# Mutating a minibinder against a DUF1349 domain-containing protein

Our binder covers a patch of a DUF1349 domain-containing protein made of the N-terminus, a turn between two early strands and a stretch near the C-terminus. It is a mixed surface, with nonpolar side chains, scattered charges and backbone available for hydrogen bonding.

Here is the target: MIKATDFYWINEPQNWSREGGALSVTTDEKTDFWNKTWYGFERFSGHFFGIDVTGDFTFQVKVRAGFSALYDQAGVMFLADQNHWLKAGVELNDGAPAIGSVLTINHSDWATGIFPDGVEAFSMRLTRKGENLRLQYSTDGKNWPLLRLAHFPTFKKYAVGVMCCTPERGGLSVQFEDLWLTAAIDKDLHDLS

And here is the starting minibinder, 63 residues long: RELFLDALDKAQENGGFWIIIDYEQLSDNRWKVTLKNLDDSDDEIRYYLTIGEDGDTYLTKID

Structure prediction before any mutation:
């Protein structure tokens, strides 16, 4: 199913490495994923490391990052093309971390929530089942609150992976570890384990 | 999910960037898990993973 050479970058960062069981990234200057809503601009310059997938799956990863500037962000991303994608993770807003997601079906739909200060690492879980995307996150690896449930149109092929970007600066250090890409989990929607 | 972190740790003892690519629950307390090394495309490991009554994880590599 998965080969080592199948993973690839979209917008490969100048500085990254894979050592010690972690993918480490330093973000490039003024990188972002956004389509039009509120700001009017289209940006598809954020960093994505992932793999092409077809059908149903679960993707899961643990993330560590030193968020410090407005819109610093790291998490997961699912995409069909530059106008159809979902990104999700932690993003620094107004001096505090926020857990959130952006669903883009030609235009970006942004939702945010409160995320605790002082969390060293968090995990993201994204499941595709049919035309449904289920996003969960965890700060303890045991409880996986639902972040978003969304419809996503059917395409022939998608990509799923990790993403990070710094729309207002560069130089954010991000580590991704404990990656999972398996068949879609077979748990009820309200089973948050 | 936290269970399979022990399998990742075990696989990564000698280096590499490993991911979980499959798992199958065999009983209430036993799984088979498959991991792949992204740094070496031919390098795959499978474990039986058992949770004992003490809550500890026991891994057995599948030949």
């Amino acid at each position: 199913m998965i080969k080592a050479t199948d993973f690839y970058w979209i917008n490969e960062p100048q500085n990254w490495s894979r050592e010690g069981g972690a993918l480490s990234v330093t973000t490039d200057e003024k990188t972002d994923f956004w389509n039009k809503t509120w700001y009017g601009f289209e940006r598809f310059s954020g960093h994505f490391f992932g793999i092409d997938v077809t059908g149903d799956f679960t993707f899961q990863v643990k993330v560590r990052a030193g968020f410090s500037a407005l819109y610093d962000q790291a998490g997961v991303m699912f995409l069909a093309d530059q106008n159809h994608w979902l990104k999700a993770g932690v993003e620094l807003n107004d001096g505090a971390p926020a857990i959130g997601s952006v669903l883009t079906i030609n235009h970006s739909d942004w939702a945010t929530g409160i995320f605790p200060d002082g969390v060293e690492a968090f995990s993201m879980r994204l499941t595709r089942k049919g035309e449904n995307l289920r996003l969960q996150y965890s700060t303890d690896g045991k409880n996986w609150p639902l972040l978003r449930l969304a419809h996503f149109p059917t395409f022939k092929k998608y990509a799923v992976g990790v993403m990070c970007c710094t729309p207002e600066r560069g130089g954010l250090s991000v580590q991704f570890e404990d990656l999972w890409l398996t068949a879609a989990i077979d748990k009820d929607l309200h089973d948050l384990s | 999910r936290e269970l399979f972190l022990d399998a990742l740790d075990k696989a990564q003892e000698n280096g590499g960037f490993w991911i979980i690519i499959d798992y199958e629950q065999l009983s209430d307390n036993r799984w088979k898990v498959t991991l792949k090394n992204l740094d070496d495309s031919d390098d795959e490991i499978r474990y039986y993973l058992t949770i004992g009554e003490d809550g500890d994880t026991y891994l057995t590599k599948i030949d």

Every structure and every outcome we discuss is computed, and none is measured. Mutations are always in the binder, and each variant is built from the best design so far and compared with it.

## 1. Arg1→Ser and Phe17→Asp

We begin in the loops. Arg1 lies against the target's Trp180, near the like charge of its Lys187, while Phe17 nestles among the target's Arg18, Gly21, Ala22, Leu23 and Leu179.

The variant comes out behind in the prediction, with no reliable placement on the target. Putting a charge into the largely nonpolar seat of Phe17 is a plausible cause, though we cannot separate the two mutations.

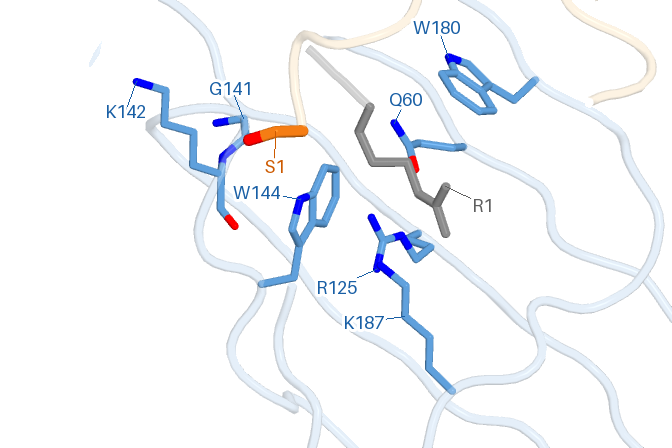
Arg1→Ser laid onto the earlier pose near the target's Trp180 and Lys187, with the old side chain gray, the new one orange and target residues blue. Here and below, any dashes link polar atoms that lie close in one sampled model; the discussion ignores those that don't recur across predictions.

## 2. Ile20→Ser and Ile21→Val

Now the first strand. Ile20 hydrogen-bonds, backbone to backbone, with the target's Leu179 and Leu181 and leans on its Trp180. Ile21 touches the target's Ile2.

In the prediction this pair falls behind, and its docking is uncertain. Serine could make the same backbone bonds, so the loss may lie in reduced nonpolar surface or a less stable strand.

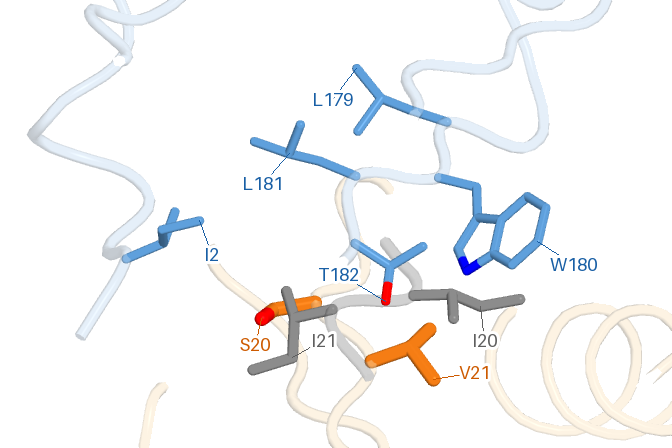
Ile20→Ser and Ile21→Val beside the target's Ile2, Leu179, Trp180 and Leu181.

## 3. Phe17→Tyr, Ile21→Ala and Leu38→Pro

Phe17 and Ile21 sit as before. Leu38, in a loop, meets the target's Phe7, and its backbone hydrogen-bonds to the target's Arg18.

The prediction puts this variant behind and cannot place it with confidence. An added hydroxyl, a shortened side chain or a loop constrained by proline could each be responsible.

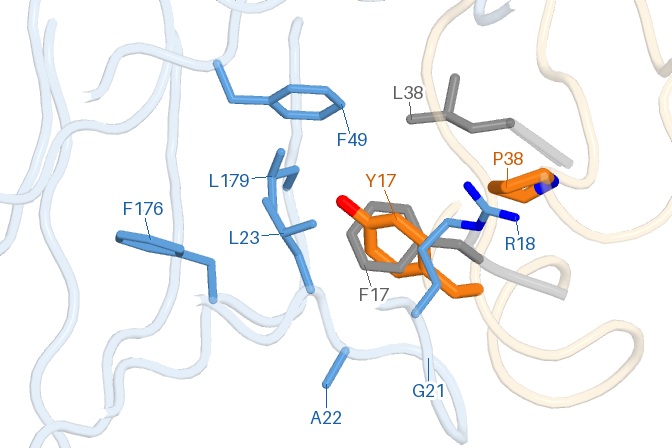
Phe17→Tyr and Leu38→Pro near the target's Arg18, Leu23, Phe49 and Leu179.

## 4. Leu8→Phe

Leu8, on the first helix, rests against the target's Asp178.

Phenylalanine comes out ahead in the prediction, and we carry it forward. The ring keeps Asp178 and also reaches the target's Trp180. That aromatic packing probably outweighs the contacts lost elsewhere, with the target's Ile2 and Lys3.

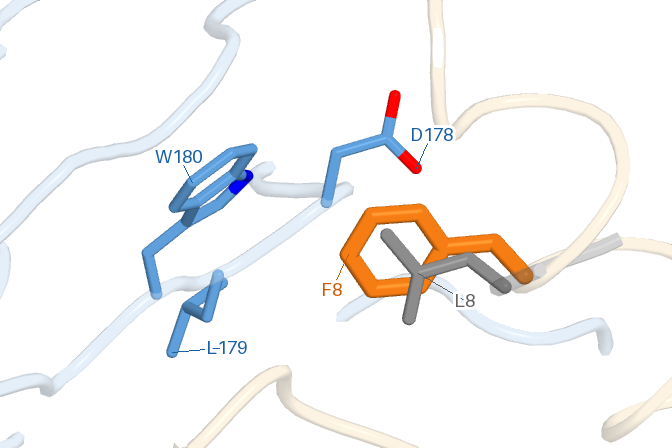
Leu8→Phe beside the target's Asp178, Leu179 and Trp180.

## 5. Phe8→Asn and Ile21→Ala

Phe8 spans the target's Asp178 and Trp180, whereas Ile21 now only grazes its Ile2, Leu181 and Thr182.

This variant lands far behind in the prediction, without a dependable binding position. Losing the ring is a likely contributor, but alanine may also weaken the binder's strand.

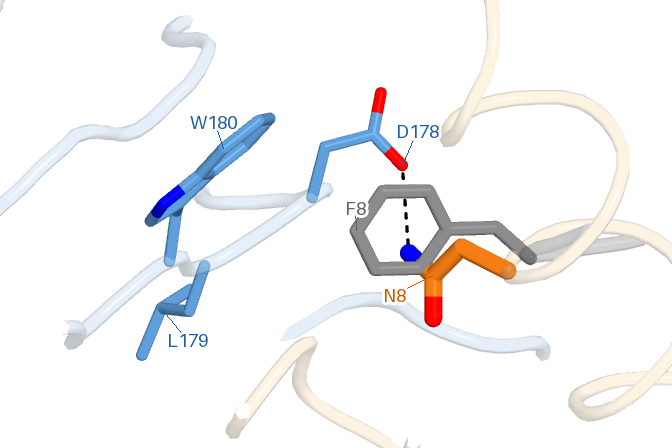
Phe8→Asn beside the target's Asp178, Leu179 and Trp180.

## 6. Phe4→Leu, Tyr23→Arg and Asp39→Glu

Phe4 on the helix and Tyr23 on the strand both touch the target's Trp180. Asp39, in a loop, forms a salt bridge with the target's Arg18.

Together the mutations fall far behind in the prediction, and no trustworthy complex emerges. Two rings leave the tryptophan just as the salt-bridging side chain lengthens, so we cannot assign the blame.

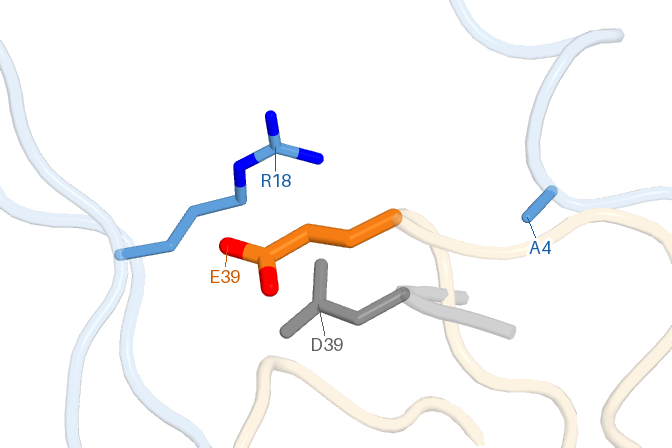
Asp39→Glu near the target's Ala4 and Arg18.

## 7. Asp40→Asn and Ser41→Gln

Further along that loop, Asp40 has no lasting target contact, and Ser41 brushes the target's Ala4.

The prediction comes out about level, so we keep neither. Asn40 stays clear of the target and Gln41 only skims its Ala4 and Thr5, suggesting that both positions are peripheral.

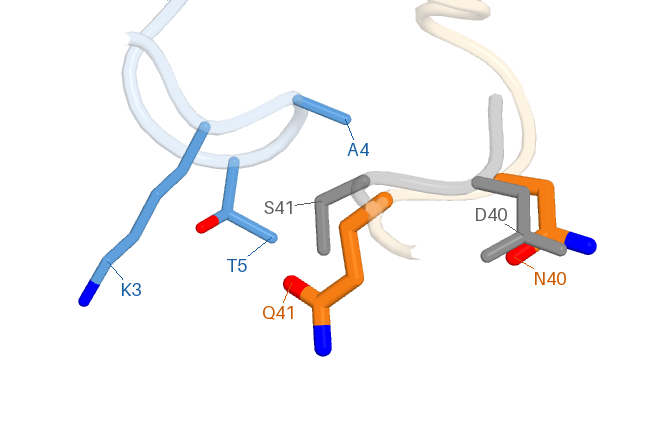
Ser41→Gln and Asp40→Asn near the target's Lys3, Ala4 and Thr5.

## 8. Arg1→Met and Leu38→Ile

In the best design so far, Arg1 makes a backbone hydrogen bond with the target's Gly141, and Leu38 lies against its Phe7.

This pair moves ahead in the prediction, and both mutations stay. The binder's Met1 settles on the target's Trp180, while Ile38 touches the target's Phe7, Arg18 and Phe49. Broader packing may help, as may removing a positive charge near the target's Lys187, but neither mutation earns the credit alone.

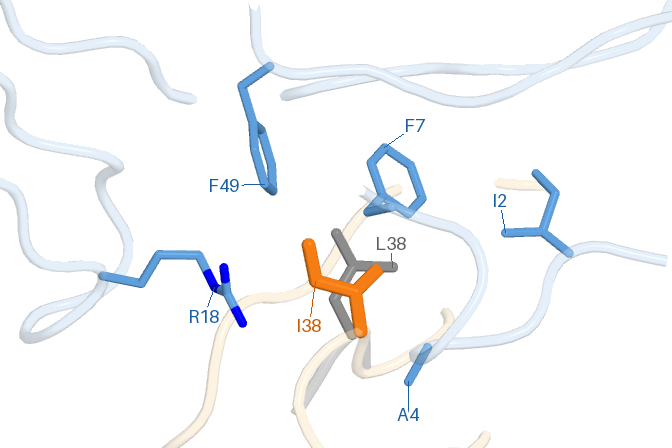
Leu38→Ile among the target's Ile2, Ala4, Phe7, Arg18 and Phe49.

## 9. Leu5→Ser

Back on the helix, Leu5 makes only glancing contact with the target's Asp178.

The prediction places serine ahead, and we adopt it. It touches Asp178 just as lightly, so the contacts do not explain the gain. Perhaps a small polar side chain is simply a better neighbor for a carboxylate.

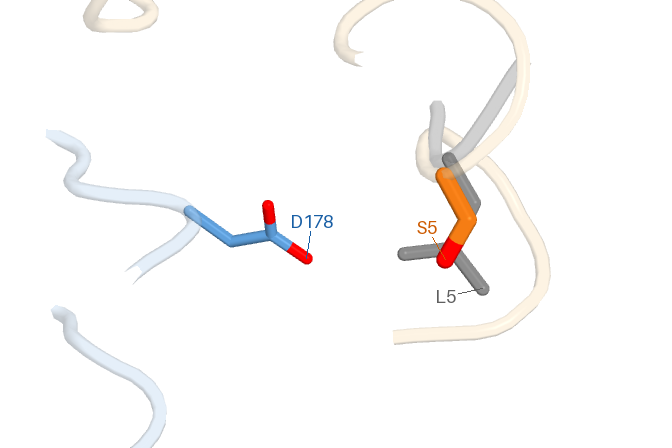
Leu5→Ser beside the target's Asp178.

## 10. Asp22→His

Asp22, on the first strand, just reaches the target's Thr182.

Histidine comes out roughly even in the prediction, and aspartate stays. The contact remains faint, so this position probably contributes little.

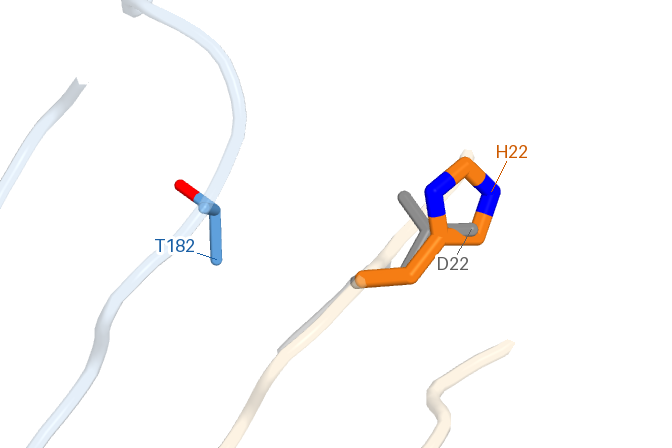
Asp22→His beside the target's Thr182.

## 11. Ile38→Asp

Here the loop residue Ile38 sits against the target's Ala4, Phe7 and Arg18.

Aspartate drops behind in the prediction. It still touches Phe7 and even gains a salt bridge with Arg18, but it loses Ala4. The ion pair apparently does not repay the cost of putting a charge against nonpolar surface.

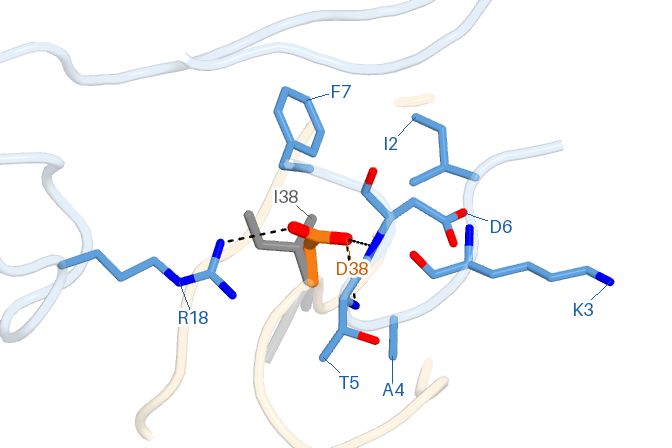
Ile38→Asp near the target's Ala4, Phe7 and Arg18.

## 12. Glu2→Gly

Glu2, at the start of the helix, grazes the target's Asp140.

We see a near tie in the prediction and retain glutamate. Glycine brushes the target's Gly141 instead, and the side chain seems dispensable.

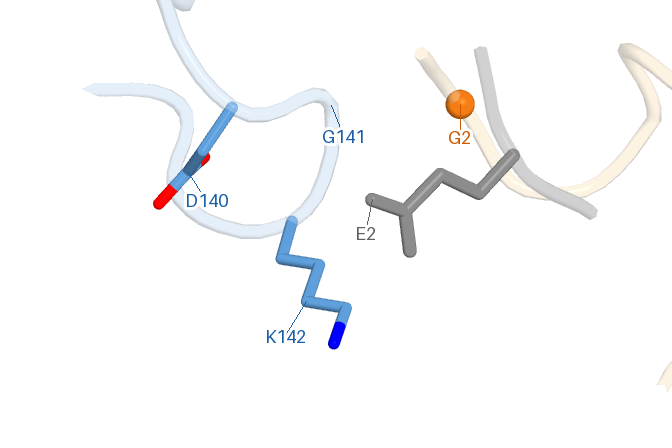
Glu2→Gly near the target's Asp140, Gly141 and Lys142.

## 13. Phe4→Leu and Ile38→Leu

Phe4 leans on the target's Trp180, and Ile38 on its Ala4, Phe7 and Arg18.

The two leucines come out behind in the prediction, despite some new contacts elsewhere. Leu4 still meets Trp180, but Leu38 keeps only Phe7. Narrower packing at position 38 would fit variant 8, although losing the ring at position 4 could matter just as much.

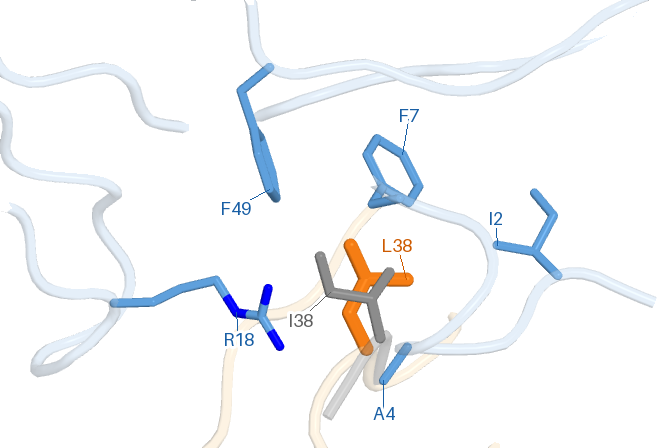
Ile38→Leu among the target's Ala4, Phe7, Arg18 and Phe49.

## 14. Tyr23→Phe

On the first strand, Tyr23 rests against the target's Trp180.

The prediction is essentially unchanged, so tyrosine remains. Phenylalanine touches the target's Thr182 and Ile185 as well as Trp180, yet neither the extra contact nor the missing hydroxyl appears to matter much.

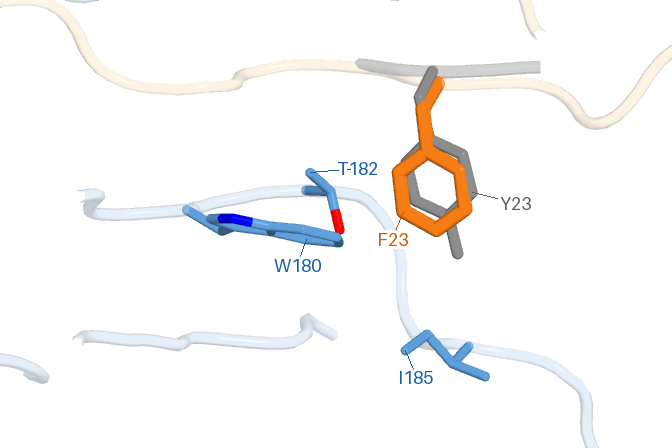
Tyr23→Phe beside the target's Trp180, Thr182 and Ile185.

## 15. Phe8→Lys

We return to Phe8, lying across the target's Asp178 and Trp180.

Lysine finishes behind in the prediction. It forms salt bridges with the target's Glu177 and Asp178, and the binder's Ser5 gains a hydrogen bond to Asp178, but position 8 no longer reaches Trp180. As the comparison with leucine also suggests, covering the tryptophan seems to be what counts here.

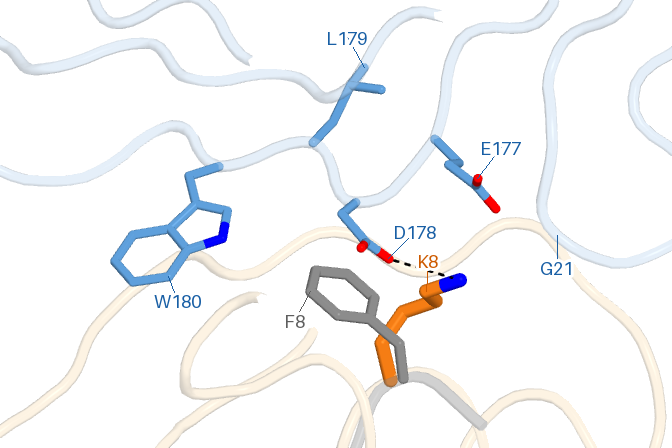
Phe8→Lys near the target's Glu177, Asp178 and Trp180.

## 16. Tyr23→Val, Gln25→Glu and Lys36→Val

Tyr23 touches the target's Trp180. Neither Gln25, on the same strand, nor Lys36, on the second, now has a persistent target contact.

This trio comes out ahead in the prediction, and we keep all three. Val23 still meets Trp180, Glu25 stays away from the target, and Val36 picks up the target's Met1. Elsewhere, the binder's Ser5 hydrogen-bonds to the target's Asp178, and Phe8 reaches the target's Leu179. Valine favors strands and adds a nonpolar contact here, either of which may help, but the contributions cannot be separated.

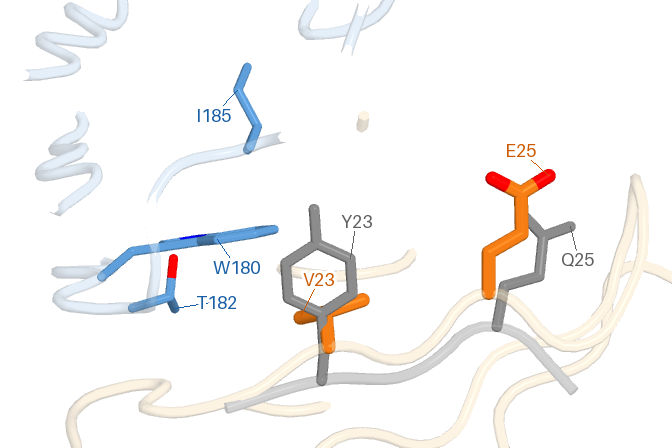
Tyr23→Val and Gln25→Glu near the target's Trp180, Thr182 and Ile185.

## What this target wants from a binder

Variant 16 is the overall best, far ahead of the start in the prediction and with a confidently modelled interface. It carries Arg1→Met, Leu5→Ser, Leu8→Phe, Tyr23→Val, Gln25→Glu, Lys36→Val and Leu38→Ile.

Its sequence is: MELFSDAFDKAQENGGFWIIIDVEELSDNRWKVTLVNIDDSDDEIRYYLTIGEDGDTYLTKID

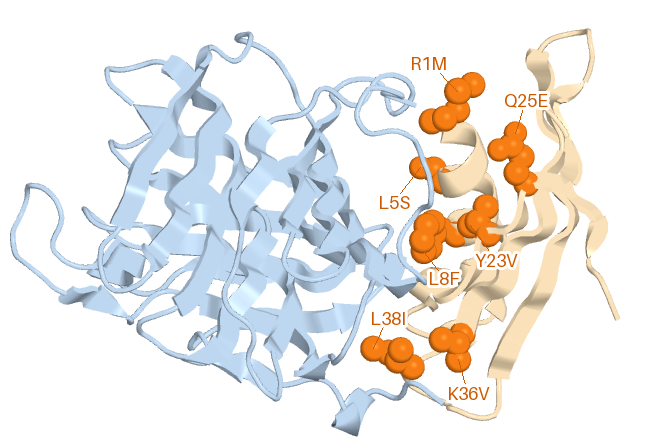
The final complex, with the target pale blue, the binder pale orange and side chains that differ from the start as orange spheres.

The predictions favor a binder that pairs its backbone at Ile20 with the target's Leu179 and Leu181, and surrounds the target's Trp180 with the nonpolar Phe4, Phe8, Ile20 and Val23. The evidence for a ring is clearest at position 8, while position 23 can do without one. At position 5, beside the target's Asp178, they prefer small, polar serine to leucine.

Across the rest of the patch, the favored design sets Phe17 against the target's Arg18-to-Leu23 turn, and Ile19 and Ile38 against its Phe7. Val36 meets the target's Met1, and Asp39 pairs with its Arg18. Several of these choices were never tested singly, so they are less certain. Binder positions 2, 22, 40 and 41 tolerate the mutations tried.

Above all, the predictions argue against trading nonpolar packing for charge at binder positions 8 and 38, where new salt bridges form and the design still comes out behind.